Designing a minibinder for a bacterial nucleotidyltransferase

Target, a bacterial nucleotidyltransferase: MILNTDHLRRCIRTMQSSLTLYEQAESESIDQEVFRNAIVKGYELTQETAFKLLKKALRDFGHGAKKLDATPIKEILRLAATHGLMTLEEVERWFAYRDNRNSTAHDYGEGFAKETLVLLPGFIADVTRLEAMLRERFGEKDDNAQA

Starting binder: ETIFEEFHELFKDLLEDFKDNGDRDAVEDLAFLLQVLVRLARRENKKGSDDDDEEFEEYLKLVKKFGKFLKVDDDDDDFEEFEEFEKKYEQ

Co-folded model of the target and the binder:
Amino acid sequence: MILNTDHLRRCIRTMQSSLTLYEQAESESIDQEVFRNAIVKGYELTQETAFKLLKKALRDFGHGAKKLDATPIKEILRLAATHGLMTLEEVERWFAYRDNRNSTAHDYGEGFAKETLVLLPGFIADVTRLEAMLRERFGEKDDNAQA
Amino acid sequence: ETIFEEFHELFKDLLEDFKDNGDRDAVEDLAFLLQVLVRLARRENKKGSDDDDEEFEEYLKLVKKFGKFLKVDDDDDDFEEFEEFEKKYEQ
């Protein structure tokens, strides 16, 4: 199967930019509020995009699409580890990202973002690694990199 | 390459996905991304020339056009939230 990870890469990039803009914004400014909310939306969207791609990748190992859609995300992560797509240490960190995402899904207030901000650097590193792995193993091969 | 272009590319991705799938949840994401794009464009316009003012006004027309497009459904609550958010950034 060929996966296109361009959307996931854009999600990661805009989430990183949202963090930078948030850090540059003056405390209690409108900019800080807007970019804090952008971080939360980017965090949710990046995870949803990553899980969608991970489910598509798992179809290569004989799992049906309908069955995967009915499977809880934490079981999807365990399946990924079973097939060598993630390490068990990565899976444990992704459990934390998923749990945090669930608690912040309906909360866009000032206090909720603190938990997300604590996790964000690790999440960016992990999702960047996941995107690269998906692109390397399932992406369209670009053999004209040599010219 | 600019931060505005990064968010604009993501907006275009979500818009294409919405057109293909009609996902109601994408409407809220698209509306939010429009607000971010407007805010970023205003920041760049404050540093620009008179040509930047013209570009910003054209961008606002585009945002308004997409806002109408996103209100295909009769439910106005989602779009009301977008309009209130936009008002916070008008000066």
């Amino acid at each position: 199967m060929i996966l296109n990870t361009d959307h996931l890469r854009r999600c990661i990039r805009t989430m990183q930019s949202s963090l930078t803009l948030y850090e540059q914004a003056e405390s209690e400014s409108i900019d800080q509020e807007v970019f804090r909310n952008a971080i939360v939306k980017g965090y949710e969207l990046t995870q949803e995009t990553a899980f969608k791609l991970l489910k598509k990748a798992l179809r290569d190992f004989g799992h049906g699409a309908k069955k995967l859609d009915a499977t809880p995300i934490k079981e999807i992560l365990r399946l990924a580890a079973t097939h060598g797509l993630m390490t068990l240490e990565e899976v444990e960190r992704w459990f934390a990202y998923r749990d945090n995402r669930n608690s912040t899904a309906h909360d866009y207030g000032e206090g909720f973002a603190k938990e997300t901000l604590v996790l964000l650097p690790g999440f960016i590193a992990d999702v960047t690694r996941l995107e690269a792995m998906l692109r390397e193993r399932f992406g369209e091969k670009d053999d004209n990199a040599q010219a | 390459e600019t931060i505005f272009e990064e968010f604009h590319e993501l907006f275009k991705d979500l818009l294409e996905d919405f057109k293909d799938n009609g996902d109601r949840d994408a409407v809220e994401d698209l509306a939010f991304l429009l607000q971010v794009l407007v805010r970023l464009a205003r920041r760049e316009n404050k540093k620009g020339s008179d040509d930047d003012d013209e570009e910003f006004e054209e961008y606002l027309k585009l945002v308004k056009k997409f806002g109408k497009f996103l209100k295909v459904d009769d439910d106005d609550d989602d779009f009301e939230e977008f309009e209130e958010f936009e008002k916070k950034y008008e000066q």

All structures and binding effects described here are computer predictions, not measurements.

The first mutant changes K to R at position 88 of the binder, and computed binding stays about level. Neither side chain keeps steady contact with the target from this spot in helix 4, and both are positively charged. The starting design remains the incumbent, the best design so far.

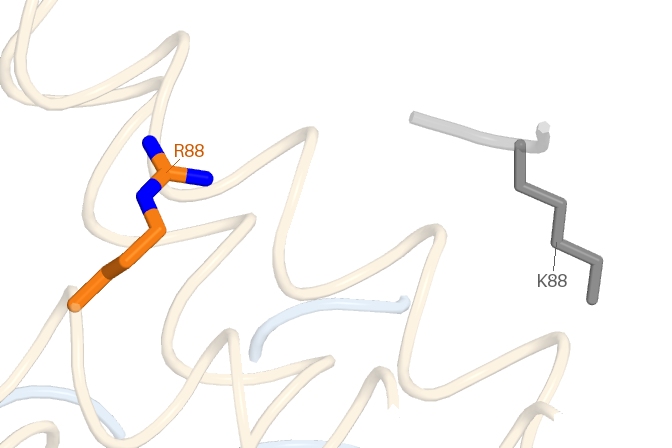
K to R at position 88, with the old side chain gray, the new one orange and no target residue (blue in other close-ups) near enough to draw. Here and below, any dashes link polar atoms that lie close in one sampled model; only those that persist from model to model count as bonds in the text.

With R to N at position 39, in helix 2, the predicted effect is negative. R39 forms a salt bridge with the target's D31, whereas the mutant cannot be placed on the target with confidence. Asparagine is short, polar and uncharged, and probably replaces neither the bridge nor arginine's long, greasy stem.

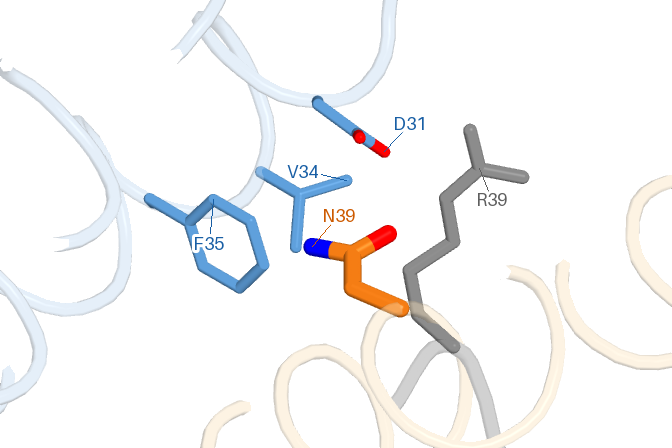
R to N at position 39, overlaid on the earlier pose beside target D31, V34 and F35.

The next mutant combines E to S at position 6, V to L at 36 and L to F at 40. Computed binding goes down, and no reliable binding mode emerges. In the incumbent, E6 lies against target R13 and hydrogen-bonds to S17, V36 grazes target V34 and A38, and L40 rests on target L21 and F35. Lost contacts or crowding could be responsible, but this mutant cannot separate them.

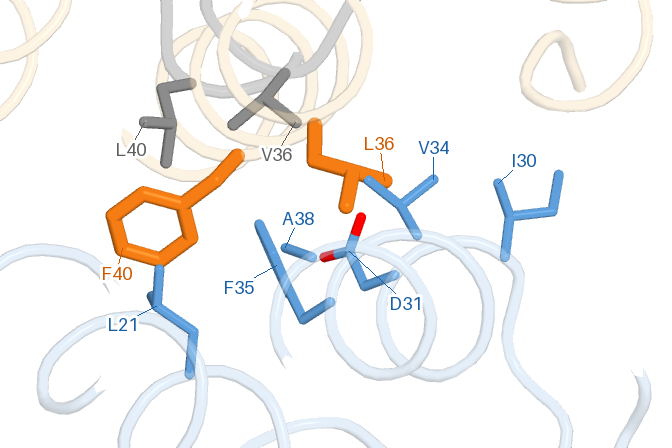
L to F at position 40 and V to L at 36, overlaid on the earlier pose near target L21, D31, V34, F35 and A38.

Changing F to G at position 85, K to M at 88 and Y to L at 89 has an essentially neutral predicted effect. These helix 4 positions make no lasting target contact before or after. Binder D13 stops packing against target R10, at no evident cost, and the incumbent stays.

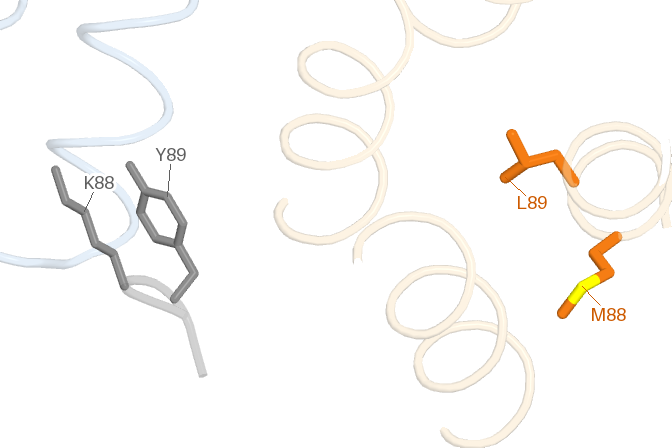
Y to L at position 89 and K to M at 88, with no target residue close enough to show.

For L to F at position 14, in helix 1, computed binding falls. The leucine nestles against target H7 and L45, while the mutant's placement is uncertain. Phenylalanine is also hydrophobic, so its larger, rigid ring is the likely difficulty.

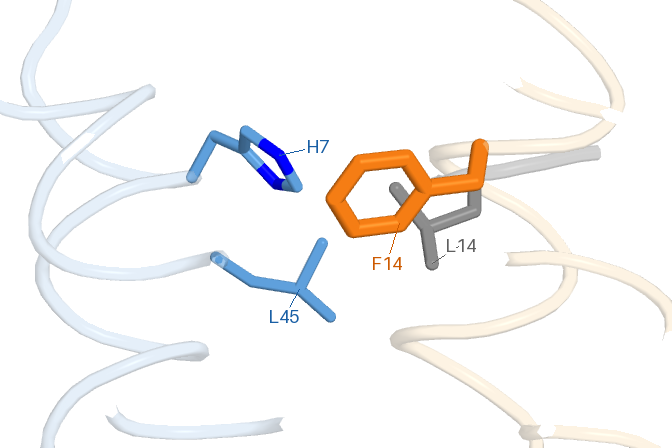
L to F at position 14, beside target H7 and L45.

Mutating E to M at position 9, L to D at 10 and L to E at 14 gives a negative predicted effect. E9 only brushes target R10, but L10 covers target C11 and T14, and L14 meets target H7 and L45. The mutant has no dependable pose, plausibly because acids are costly to bury where leucines sat, although the blame cannot be divided.

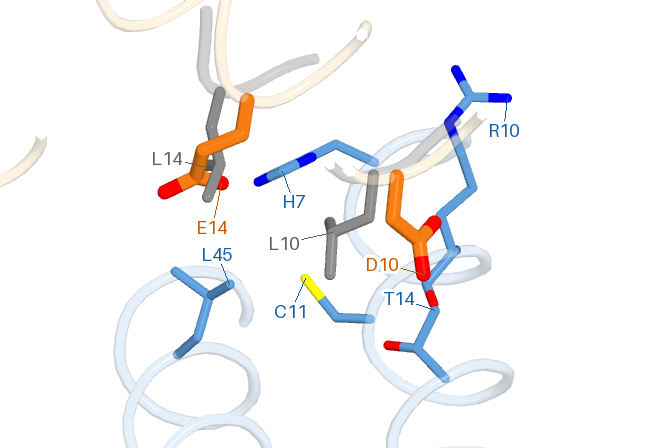
L to D at position 10 and L to E at 14, overlaid on the earlier pose with target H7, R10, C11, T14 and L45.

F to D at position 7 sends computed binding down. The ring of F7, in helix 1, lies over target T14 and S18, and with aspartate the model finds no convincing complex. Those target residues are small and polar, yet they seem to suit a broad nonpolar cover better than a short charged group.

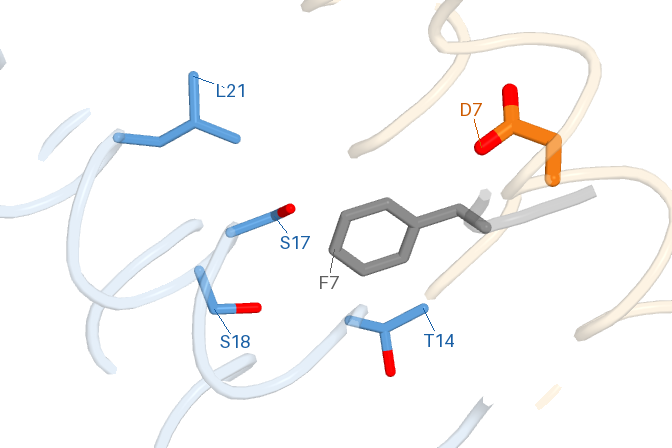
F to D at position 7, overlaid on the earlier pose against target T14, S17, S18 and L21.

With L to V at position 14, L to V at 40 and R to Q at 43, computed binding hardly moves. V14 only skims target L45 and no longer reaches H7, and V40 loosens the leucine's hold on target L21 and F35. Q43 leans on target F35 as the arginine does. Smaller hydrophobic residues appear tolerable in this combination, but the incumbent is retained.

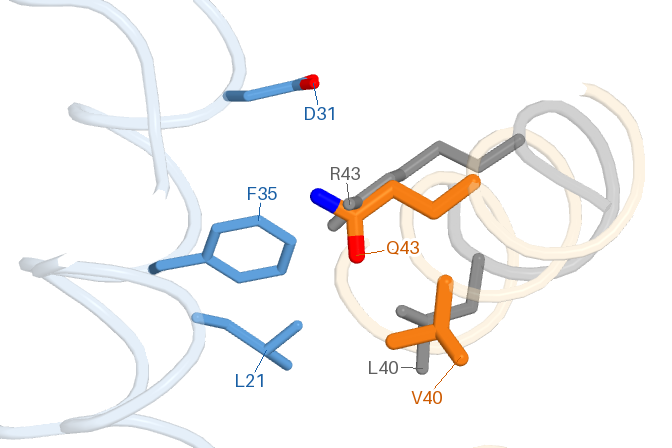
R to Q at position 43 and L to V at 40, near target L21, D31 and F35.

Taken alone, E to S at position 6 has a negative predicted effect and leaves the pose unresolved. Serine is probably too short to reproduce the glutamate's packing on target R13 and hydrogen bond to S17. This mutation could therefore account for the earlier triple mutant's decline, leaving its changes at 36 and 40 unjudged.

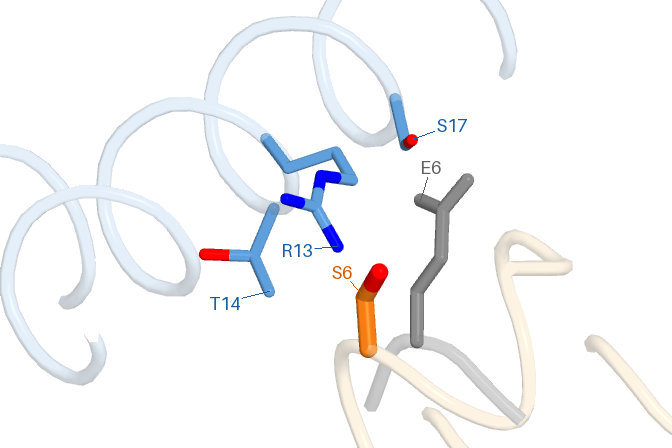
E to S at position 6, with target R13, T14 and S17.

When the mutation is L to A at position 10, computed binding drops. A methyl group presumably cannot fill the leucine's space against target C11 and T14, and the mutant lacks a trustworthy placement. No charge is introduced, which suggests that hydrophobic bulk itself matters here.

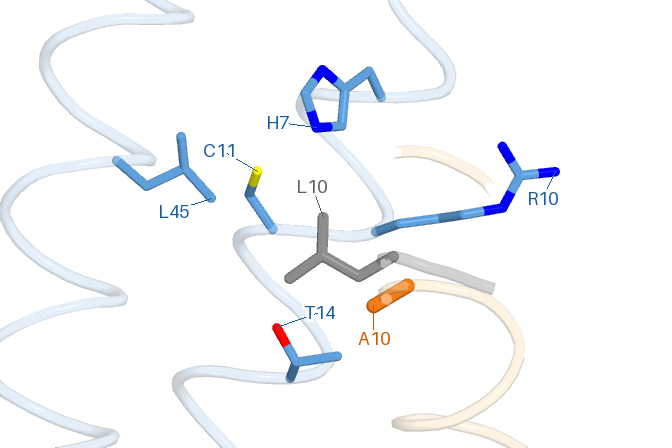
L to A at position 10, among target H7, R10, C11, T14 and L45.

The predicted effect of E to S at position 6, R to K at 39 and F to Y at 85 is negative, with no clear binding mode. Lysine could in principle keep the salt bridge to target D31, and F85 has no steady contact to lose. Since the serine is unfavorable alone, little can be concluded about its companions.

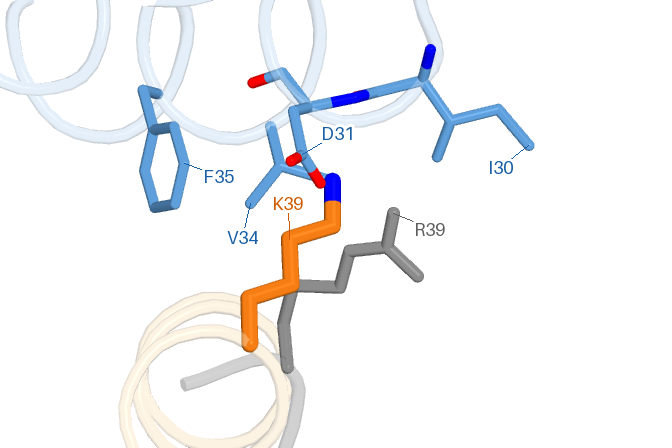
R to K at position 39, overlaid on the earlier pose beside target I30, D31, V34 and F35.

R to H at position 43, in helix 2, lowers computed binding. Arginine lies against target F35, but the histidine mutant cannot be positioned reliably. Glutamine kept that contact in an earlier mutant, so a flexible chain may fit better than a short, stiff ring.

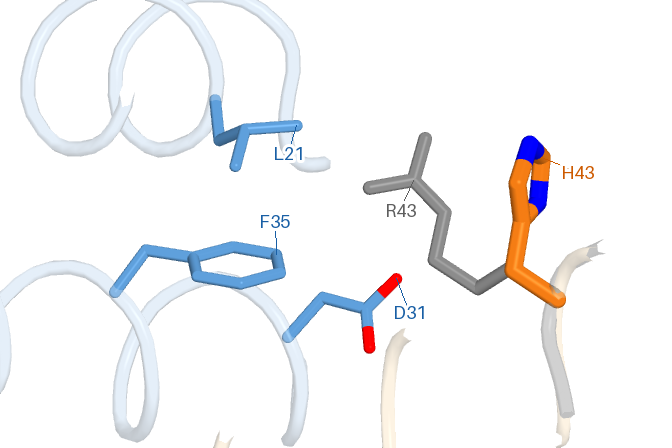
R to H at position 43, overlaid on the earlier pose with target L21, D31 and F35.

For F to A at position 32, in helix 2, the predicted effect is strongly positive. The phenylalanine presses on target N37, A38 and K41, while alanine touches only K41. The salt bridge to target K41 passes from binder D29 to E28, and binder V36 gains packing on target F35 as binder L40 loses it. This rearrangement suggests that the ring was keeping the helix from seating well, so a residue in contact is not necessarily a helpful one. The mutant becomes the incumbent.

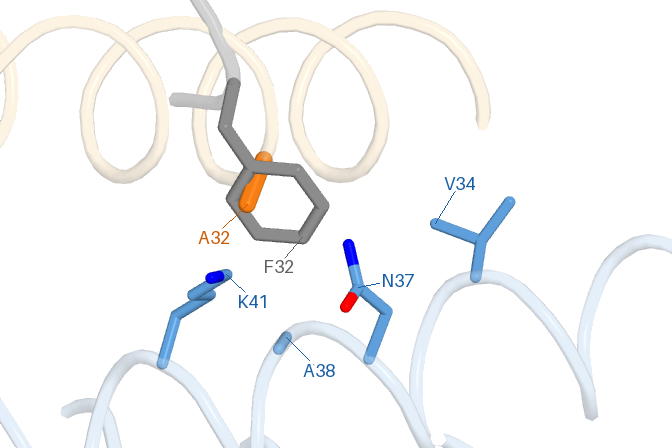
F to A at position 32, facing target V34, N37, A38 and K41.

On that background, R to V at position 39, N to L at 45 and E to Y at 55 raise computed binding. R39 here lies along target I30, V34 and F35 and bridges to D31. Valine gives up the bridge and I30 but packs against D31, V34 and F35, and binder R43 gains contact with target F35. Positions 45 and 55 have no stable target contact in either form. Nonpolar packing may be what position 39 chiefly needs, which would fit the asparagine result, though valine's share of the gain is not isolated. All three mutations are carried forward.

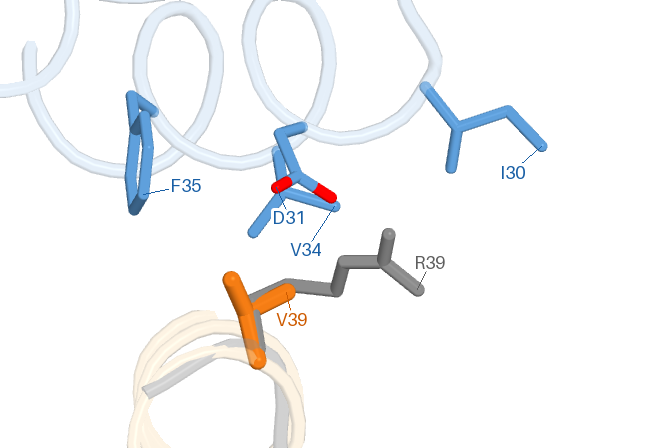
R to V at position 39, beside target I30, D31, V34 and F35.

With D to T at position 25 and L to H at 37, computed binding goes down sharply. Neither helix 2 position holds a target contact before or after, and binder I3 actually gains packing on target L21, so the contacts do not explain the result. A disturbance of the binder's own fold is one possibility. Both mutations are discarded.

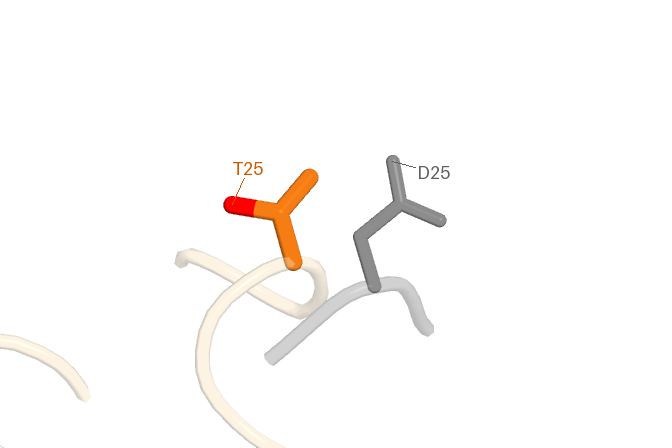
D to T at position 25, with no target residue near enough to draw.

R to Q at position 43 together with D to A at 52 has a positive predicted effect. In the incumbent, R43 bridges to target D31 and packs on F35, whereas glutamine simply hydrogen-bonds to D31. Position 52, in helix 3, remains out of steady contact. Binder E9 gains packing on target R10, while binder D13, A32 and V36 stop packing on target H7, K41 and F35, respectively. These shifts offer no clear explanation, and neither mutation can take sole credit. This is the new incumbent.

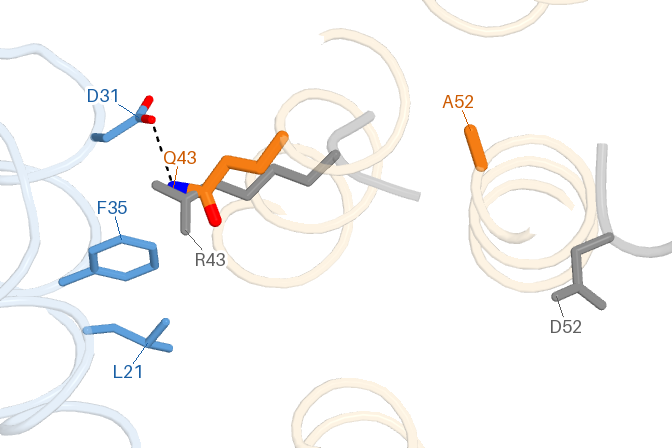
R to Q at position 43 and D to A at 52, shown with target L21, D31 and F35.

Changing L to K at position 14 and Q to L at 35 has a strongly negative predicted effect. Lysine loses the leucine's contact with target L45, while position 35 packs on target V34 either way and binder V36 regains target F35. A charge at a hydrophobic contact is the likelier cause, though the mutations are not separated. The incumbent stands.

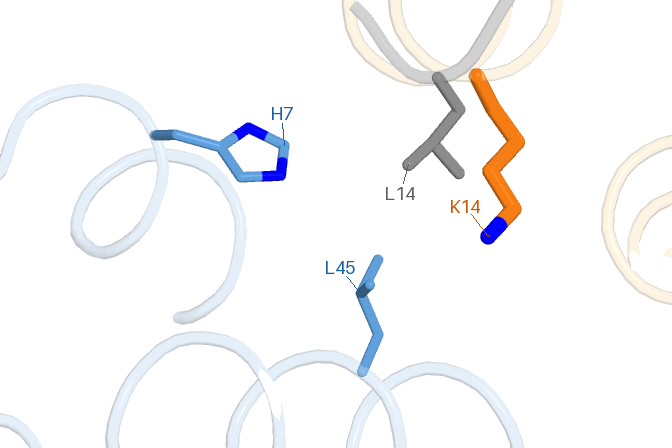
L to K at position 14, beside target H7 and L45.

The best design overall carries F to A at position 32, R to V at 39, R to Q at 43, N to L at 45, D to A at 52 and E to Y at 55. Its predicted binding is far better than the starting design's, and its interface is modelled with confidence.

Final binder: ETIFEEFHELFKDLLEDFKDNGDRDAVEDLAALLQVLVVLARQELKKGSDDADEYFEEYLKLVKKFGKFLKVDDDDDDFEEFEEFEKKYEQ

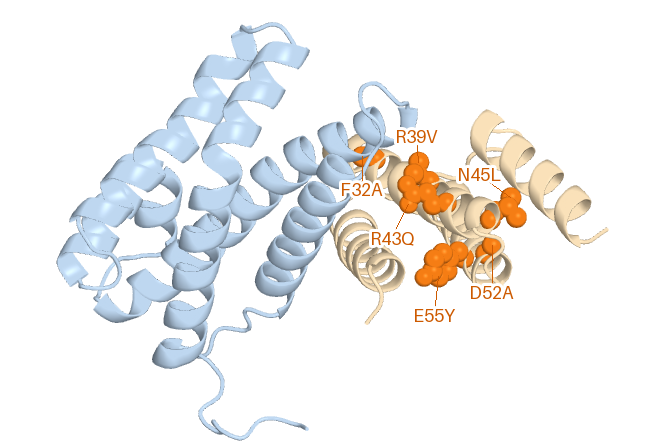
The final complex, with the target pale blue, the binder pale orange and side chains that differ from the start as orange spheres.

The predictions favor a binder that lays two helices against this target. Helix 1 needs a nonpolar stripe: a broad side chain like F7 over target T14, S17, S18 and L21, a leucine-sized residue at 10 against target R10, T14 and L45, and an aliphatic one at 14 against target L45. Acids flank the stripe, with binder E6 hydrogen-bonding to target S17, and binder E1 and D13 pairing with target R13 and R10.

On helix 2, the clearest predicted gain comes from a small residue at 32. The favored arrangement also has an acid at 28 for target K41, a compact hydrophobic residue at 39 for target V34 and F35, an aliphatic one at 40 for target L21, and glutamine at 43 for target D31, although these are not tested singly. The predictions argue against rings at 14, 32 and 43, charges in the nonpolar stripe, very short side chains at 6 and 10, and asparagine at 39. The helix 4 changes tested on their own matter little, but positions out of contact, such as 25 and 37, cannot be assumed free to change.